A helical tyrosine stood out at this site on a CobB/CobQ-like glutamine amidotransferase domain-containing protein from Cyanophyceae. Together with nearby leucines and a valine, it formed a hydrophobic patch beside a strand available for backbone pairing.

Target sequence: MQGLYFGGGFPEMFAQQLAENIPVRQALREAILTGMPTYAECGGLMYLCEFIVDFAGKSWPMVGVLPTSTIASKGLTLGYRQAIALRDSPLLRTDVVVWGHEFHRSQLTKVPKEPLYRTKGYDSQGQAGTEGWQLYQLHASYIHLHWGGFPSIPARFLQSMSYTGKLS

Starting minibinder, 84 residues: QSALFALAYFDSKNSKRMRAFLDSLGFTEKETLFADDGVKIFRYTNSNGMPAFERRHGDKITIVIVFSDADDVDDDAIVEALKQ

A model of the two together, with the target as the first chain:
Amino acid sequence: MQGLYFGGGFPEMFAQQLAENIPVRQALREAILTGMPTYAECGGLMYLCEFIVDFAGKSWPMVGVLPTSTIASKGLTLGYRQAIALRDSPLLRTDVVVWGHEFHRSQLTKVPKEPLYRTKGYDSQGQAGTEGWQLYQLHASYIHLHWGGFPSIPARFLQSMSYTGKLS
Amino acid sequence: QSALFALAYFDSKNSKRMRAFLDSLGFTEKETLFADDGVKIFRYTNSNGMPAFERRHGDKITIVIVFSDADDVDDDAIVEALKQ
């Protein structure tokens, strides 16, 4: 069994370098398009978009598996989120409730027609909404999921991919 | 962590798929960084100077790809994180 996780970073700060690594972008796009189970959060989501528009307004091509782009903006999105899965993904089954947070200075140019999550905030950002992408075997969102401890995300994701294709 | 990274997970039954994946990313050179207690950790560098790390334990394989110049990555810190 195999799987792919994208996380970390602020790719809008390194968009030129990411864009210039064409062989890596193409190989990762091919892997995802051919069904490799993939999870991406925040910076990972941005890298999988069509373009990142940086703070200077310049567009940089990315992996391009998500039919949207991200625009760096001065506004900070920060807050805790409850997220309820609206559809199955490689990570979650429909109706599973998870918790996490958003922390980013960017926004999408398009919203998903069939969002992955219904969300609710518990701070100054506390409106119900929808968010996240599921297509191919890809689960992508801005939300950093809280897996209940350090350093458990890679191990938990590995355990999920070790099951015979079932998600919990 | 300031660098973007990717984790790729395989099991030992999928060693051919792992090699094909690494080859598609240009990772052809391999160096052993750690081997003890049933854990092995290897480093690769691709033609663009980007590093990847492979952790093997039992029949589980984890590939860590760091989207940074290899010269900016602390191999010892990566090994300490992957030993767990």
């Amino acid at each position: 069994m195999q799987g792919l996780y994208f996380g970390g970073g602020f790719p809008e700060m390194f968009a030129q370098q990411l864009a210039e690594n064409i062989p890596v972008r193409q190989a990762l796009r091919e892997a995802i398009l051919t069904g490799m189970p993939t999870y991406a959060e925040c910076g990972g989501l941005m890298y999988l978009c069509e373009f990142i528009v940086d703070f200077a307004g310049k567009s940089w091509p990315m992996v391009g598996v998500l039919p949207t782009s991200t625009i760096a903006s001065k506004g900070l999105t920060l807050g805790y989120r409850q997220a309820i899965a609206l559809r199955d993904s490689p990570l979650l089954r429909t109706d599973v409730v998870v918790w996490g947070h958003e922390f980013h200075r960017s926004q999408l140019t398009k919203v998903p027609k069939e969002p992955l999550y219904r969300t609710k905030g518990y701070d100054s950002q506390g409106q119900a909404g929808t968010e996240g992408w599921q297509l191919y075997q890809l689960h992508a969102s801005y939300i950093h999921l809280h897996w209940g401890g350090f350093p458990s995300i890679p191990a938990r994701f590995l355990q999920s991919m070790s099951y015979t294709g079932k998600l919990s | 962590q300031s660098a973007l990274f990717a984790l790729a997970y395989f099991d030992s039954k999928n060693s051919k798929r792992m090699r094909a994946f690494l080859d598609s990313l240009g990772f052809t050179e391999k160096e052993t960084l750690f081997a003890d207690d049933g854990v092995k950790i290897f480093r690769y560098t691709n033609s663009n100077g980007m590093p990847a790390f492979e952790r093997r334990h039992g029949d589980k394989i984890t590939i860590v790809i760091v989207f940074s110049d290899a010269d900016d990555v602390d191999d010892d810190a990566i090994v300490e994180a992957l030993k767990q």

That tyrosine was target Y47, and binder L4 and F67 both rested against it. The binder's first strand ran along target residues 1 to 8, while its first helix laid F21 and L25 against the target helix carrying V24, A27 and L28. All structures and effects described here were predicted by a model, not measured. Each mutant was built on the best design so far, called the reference.

## Position 50

Scoring placed M to F at position 50 below the reference in predicted binding. The methionine, on the binder's fourth strand, had touched target V24, whereas the ring lay against Q17, L18 and N21. Trading a hydrophobic contact for partly polar surroundings may have been the cost.

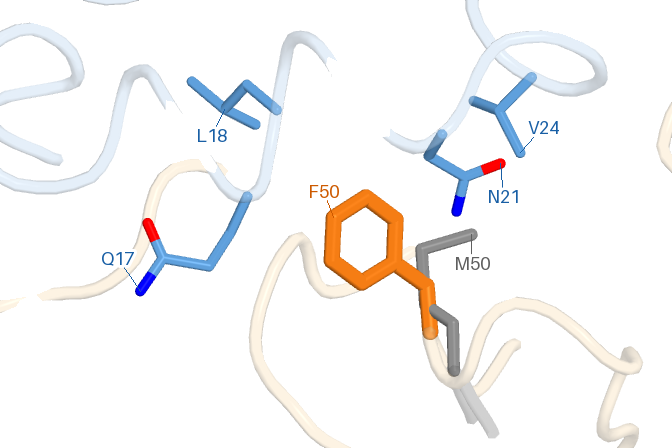
M to F at position 50, with the old side chain gray, the new one orange, and target Q17, L18, N21 and V24 blue. Here and below, any dashes link polar atoms that lie close in one sampled model; a bond that most other predictions lack is treated as absent in the text.

## Position 6

Applied to the reference, A to Y at position 6 strongly disfavored predicted binding. The alanine sat in the pairing strand against target F6, and the mutant could not be placed reliably. I suspect there was too little room for a ring between the chains.

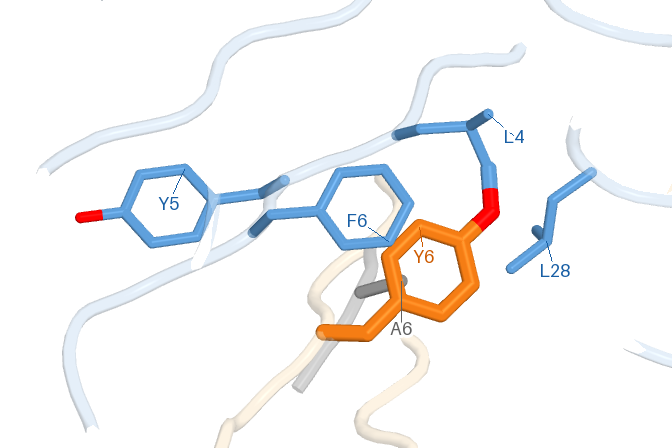
A to Y at position 6, beside target L4, Y5, F6 and L28.

## Positions 21 and 67

The mutant with F to I at position 21 and F to Y at position 67 was computed to be far worse than the reference. Binder F21 had met target L28, and the loop residue F67 had covered L18, V24, L28 and Y47. No dependable complex emerged, and either the lost ring or the added hydroxyl could have been responsible.

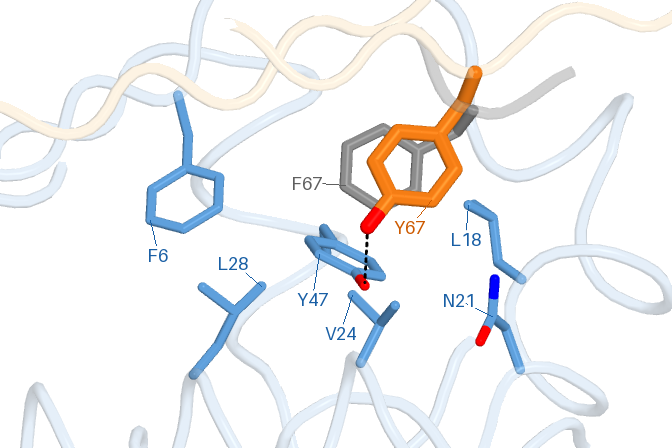
F to Y at position 67, among target L18, V24, L28 and Y47.

## Tyrosine at 21

With F to Y at position 21, predicted affinity fell sharply, and the binder's placement became uncertain. The only addition was a hydroxyl on the ring that had touched target L28. Burying that group without a hydrogen-bond partner would be expensive, which may explain the result.

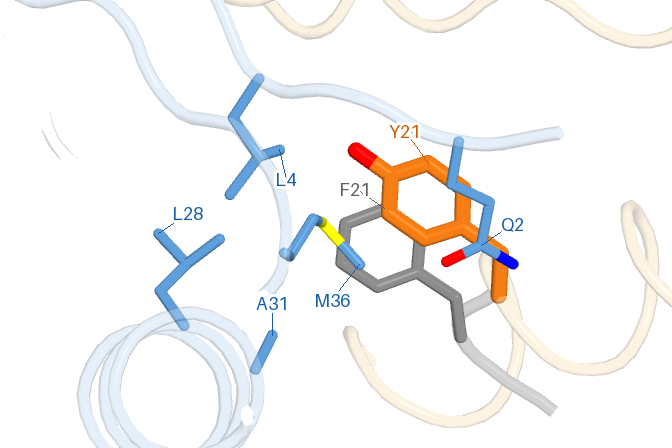
F to Y at position 21, near target L4, L28, A31 and M36.

## Arginine at 21

For F to R at position 21, modelled binding was much lower, again without a trustworthy pose. A charged group seems poorly suited to replace the ring against target L28, consistent with a preference for nonpolar character here.

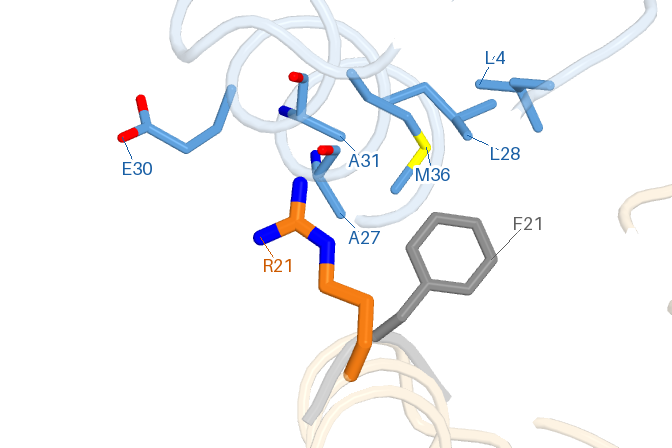
F to R at position 21, overlaid on the earlier pose near target L4, A27, L28 and E30.

## Positions 3 and 6

The prediction put A to F at position 3, with A to E at position 6, far below the reference. Binder A3 had only grazed target G7, G8 and G9, while A6 had faced F6. The mutant gave no reliable complex. Glutamate at 6 would fit the crowding explanation, but the new ring at 3 could also have interfered.

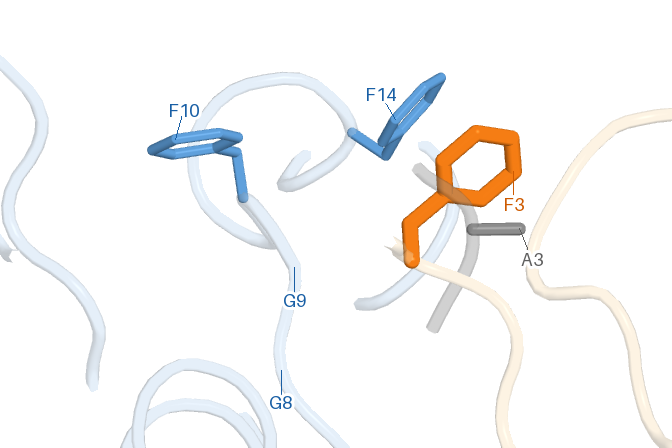
A to F at position 3, beside target G8, G9, F10 and F14.

## Position 25

Introducing L to M at position 25 favored predicted binding, and this mutant became the reference. On the first helix, leucine had touched target V24, A27 and L28; methionine kept V24 and A27, while binder M50 gained a contact with target N21. The flexible, unbranched side chain may have let the helices settle together more comfortably while staying hydrophobic.

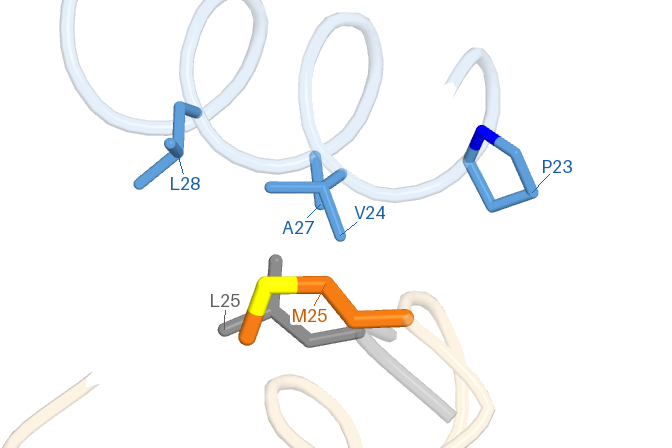
L to M at position 25, against target P23, V24, A27 and L28.

## Positions 9 and 17

Compared with the reference, Y to R at position 9 plus R to H at position 17 was predicted to be far worse. Binder R9 retained the backbone hydrogen bond to target G3 and touched L158. Binder H17 only brushed target Q2, where arginine had both packed and hydrogen-bonded. The binder also moved, and I could not assign the loss to either change alone.

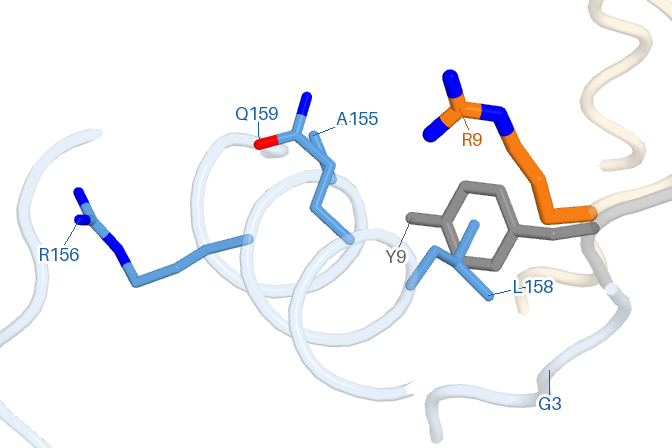
Y to R at position 9, near target G3, R156 and L158.

## Positions 17 and 68

With R to E at position 17 and S to R at position 68, expected affinity rose, and both were carried forward. As the pose shifted, binder residue 17 exchanged target Q2 for M1, lying against it and hydrogen-bonding to its backbone. In the binder loop, S68 had lacked a consistent partner, but R68 reached target F14. Arginine often packs well on aromatic rings, though either change could have supplied the gain.

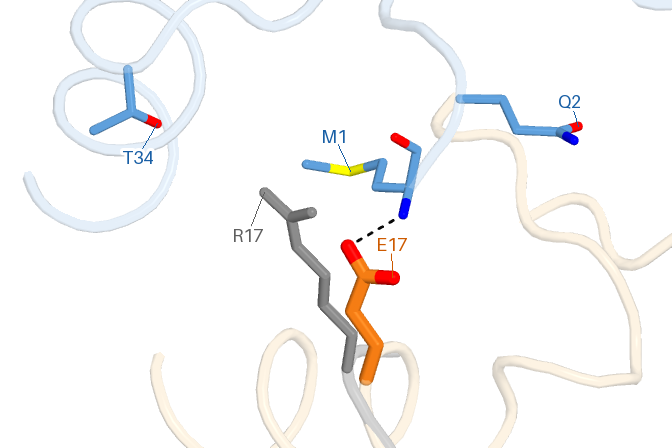
R to E at position 17, with target M1, Q2 and T34.

## Leucine at 67

For F to L at position 67, computed binding was lower. Leucine kept target Y47 and found F6 but gave up L18 and V24. Binder L4 gained target F14, while binder F5 lost its packing against target Y5 and G7. The smaller side chain apparently could not span the patch.

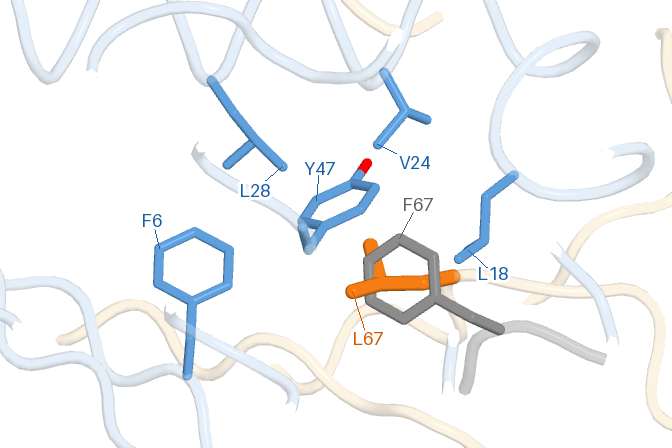
F to L at position 67, among target F6, L18, V24 and Y47.

## Positions 10 and 68

The model ranked F to R at position 10, with R to V at position 68, far below the reference and found no convincing pose. Binder F10 had rested on target M1, and R68 on target F14. Both contacts were put at risk together, so their separate importance remained unclear.

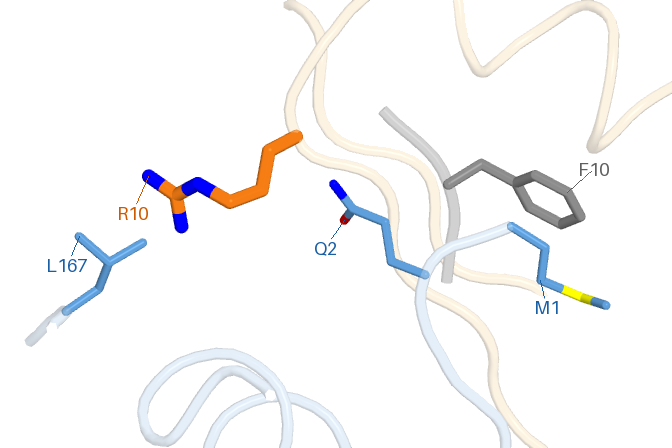
F to R at position 10, overlaid on the earlier pose near target M1, Q2 and L167.

## Isoleucine at 67

Applied to the reference, F to I at position 67 heavily disfavored modelled binding. Like leucine, isoleucine touched target F6 and Y47 and lost L18 and V24, and here the binder shifted. Branching close to the backbone may have compounded the missing ring, although the contacts alone did not explain the larger penalty.

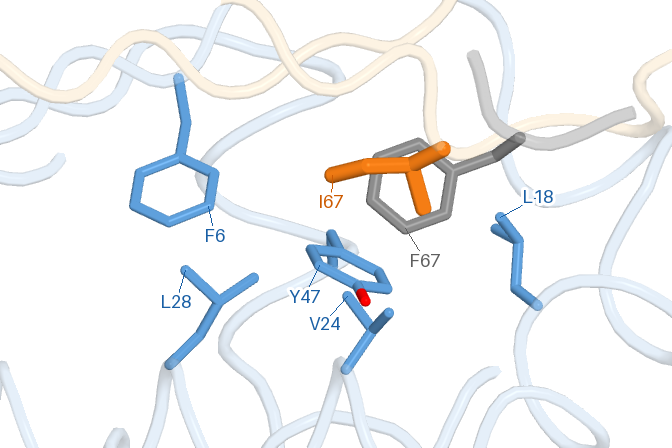
F to I at position 67, among target F6, L18, V24 and Y47.

## Positions 1 and 24

The pair Q to M at position 1 and S to E at position 24 came out far worse in the prediction, with no reliable placement. Binder Q1 had made no lasting contact, and S24 had only skimmed target P23 and A27. Such light contacts explained little, though a larger, charged residue may have fitted poorly between the helices.

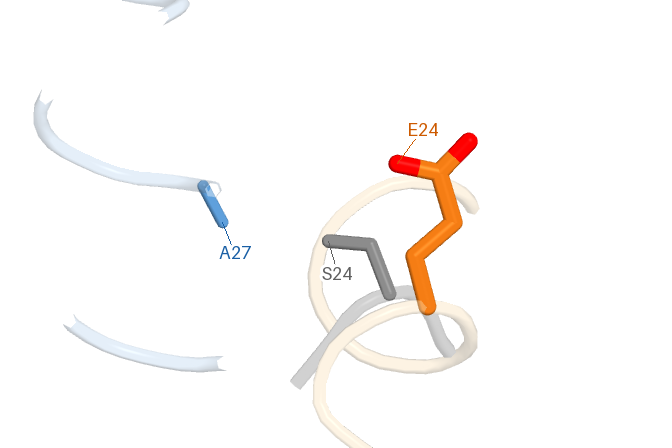
S to E at position 24, overlaid on the earlier pose beside target A27.

## Alanine at 24

With S to A at position 24, predicted affinity stayed about where it was, and the reference kept its serine. Alanine made the same glancing approach to target P23 and A27, suggesting that the hydroxyl contributed little.

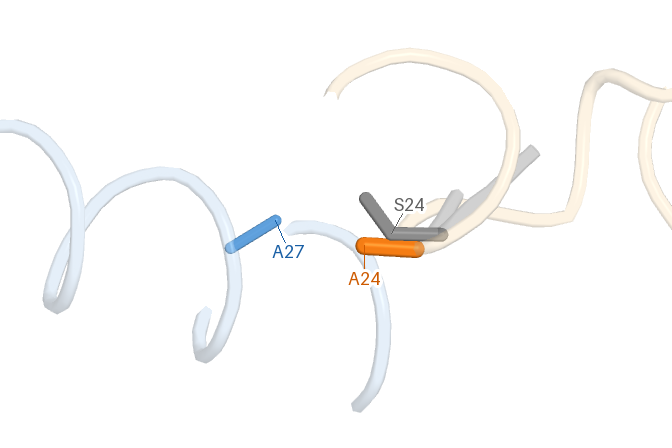
S to A at position 24, beside target A27.

## Position 8

For A to Q at position 8, expected binding was much lower. Alanine had touched target M1; glutamine reached target L4 and hydrogen-bonded to the backbone of G3. The binder moved, and its Y9 lost the backbone bond to that same glycine. The new side-chain bond seems to have come at the expense of strand pairing.

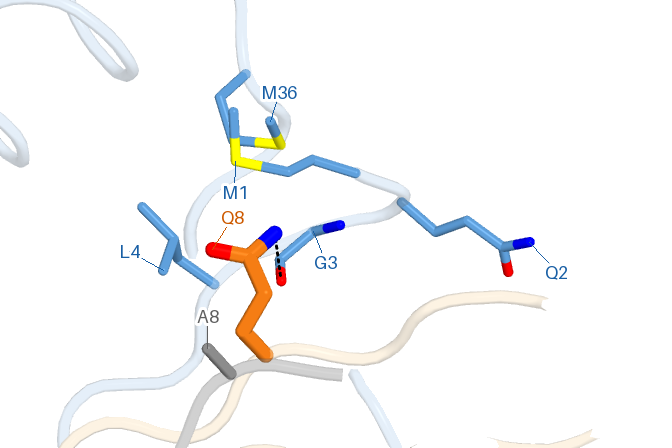
A to Q at position 8, with target M1, Q2, G3 and L4.

## Positions 5 and 46

Scoring placed F to Y at position 5, with N to Q at position 46, above the reference in predicted binding, and both were kept. Binder Y5 preserved the packing against target Y5 and G7 and the backbone bond to G7, and also touched G8. On the third strand, N46 had scarcely reached target N21 and V24, whereas the longer Q46 hydrogen-bonded to N21. Binder N48 and M50 lost their contacts with N21. Either change, or both, could have helped.

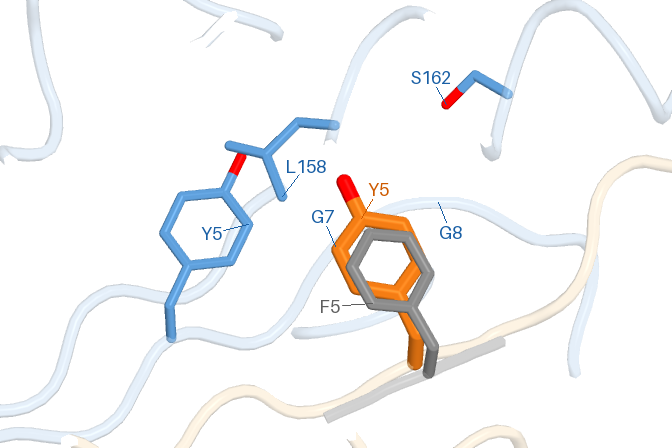
F to Y at position 5, against target Y5, G7 and G8.

## Leucine at 67 revisited

On this updated reference, F to L at position 67 disfavored predicted binding. Leucine held target Y47 but lost L18 and V24, and the pose changed. Binder D69 gained a backbone hydrogen bond to target Q17, but binder L4 left Y47, and binder Y5 lost both its packing against target Y5 and its backbone bond to G7. The ring at 67 therefore seemed to help keep the pairing strand seated.

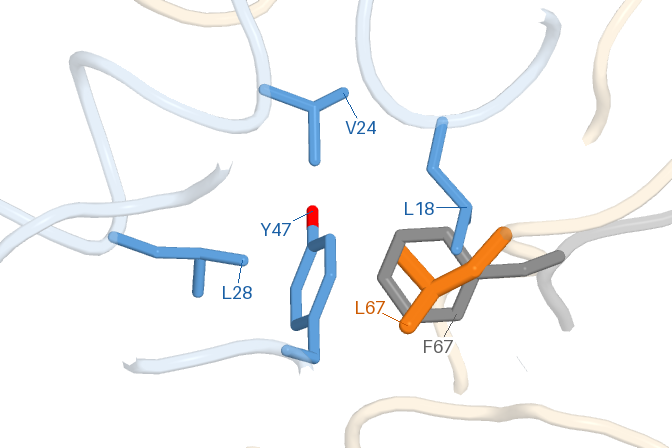
F to L at position 67, with target L18, V24, L28 and Y47.

## What the target wanted

The best design overall was the mutant made at positions 5 and 46: QSALYALAYFDSKNSKEMRAFLDSMGFTEKETLFADDGVKIFRYTQSNGMPAFERRHGDKITIVIVFRDADDVDDDAIVEALKQ

It carried Y5, E17, M25, Q46 and R68, ranked far above the start in predicted binding, and had a confidently modelled interface.

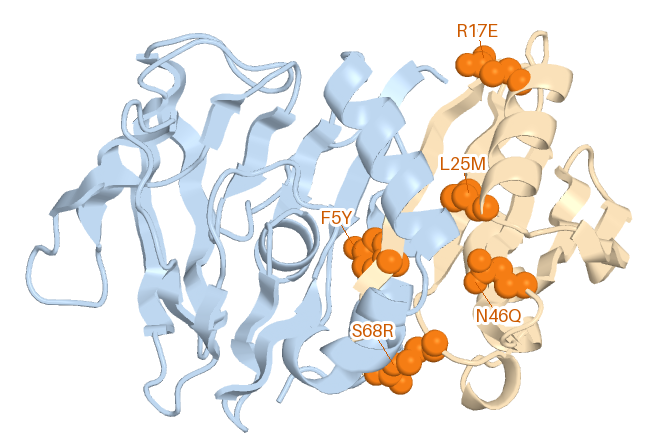
The final complex, with the target pale blue, the binder pale orange, and side chains differing from the start as orange spheres.

The predictions favored a binder strand paired through the backbones of residues 5, 7 and 9 with target G7, Y5, G3 and Q2. Along it they favored small alanines at 6 and 8, and the best design retained L4 against target Y47 and aromatic rings at 5, 9 and 10. Beside the strand, they favored nonpolar side chains: binder F21 on target M1 and L28, M25 on V24 and A27, and F67 spanning L18, V24 and Y47.

Polar residues were accommodated around that core, with binder E17 at the backbone of target M1, Q46 at N21 and R68 at F14, although each arrived with a second change. The predictions argued against enlarging binder residues 6 or 8, adding a hydroxyl or positive charge at 21, placing phenylalanine at 50, or replacing the ring at 67 with a branched aliphatic side chain.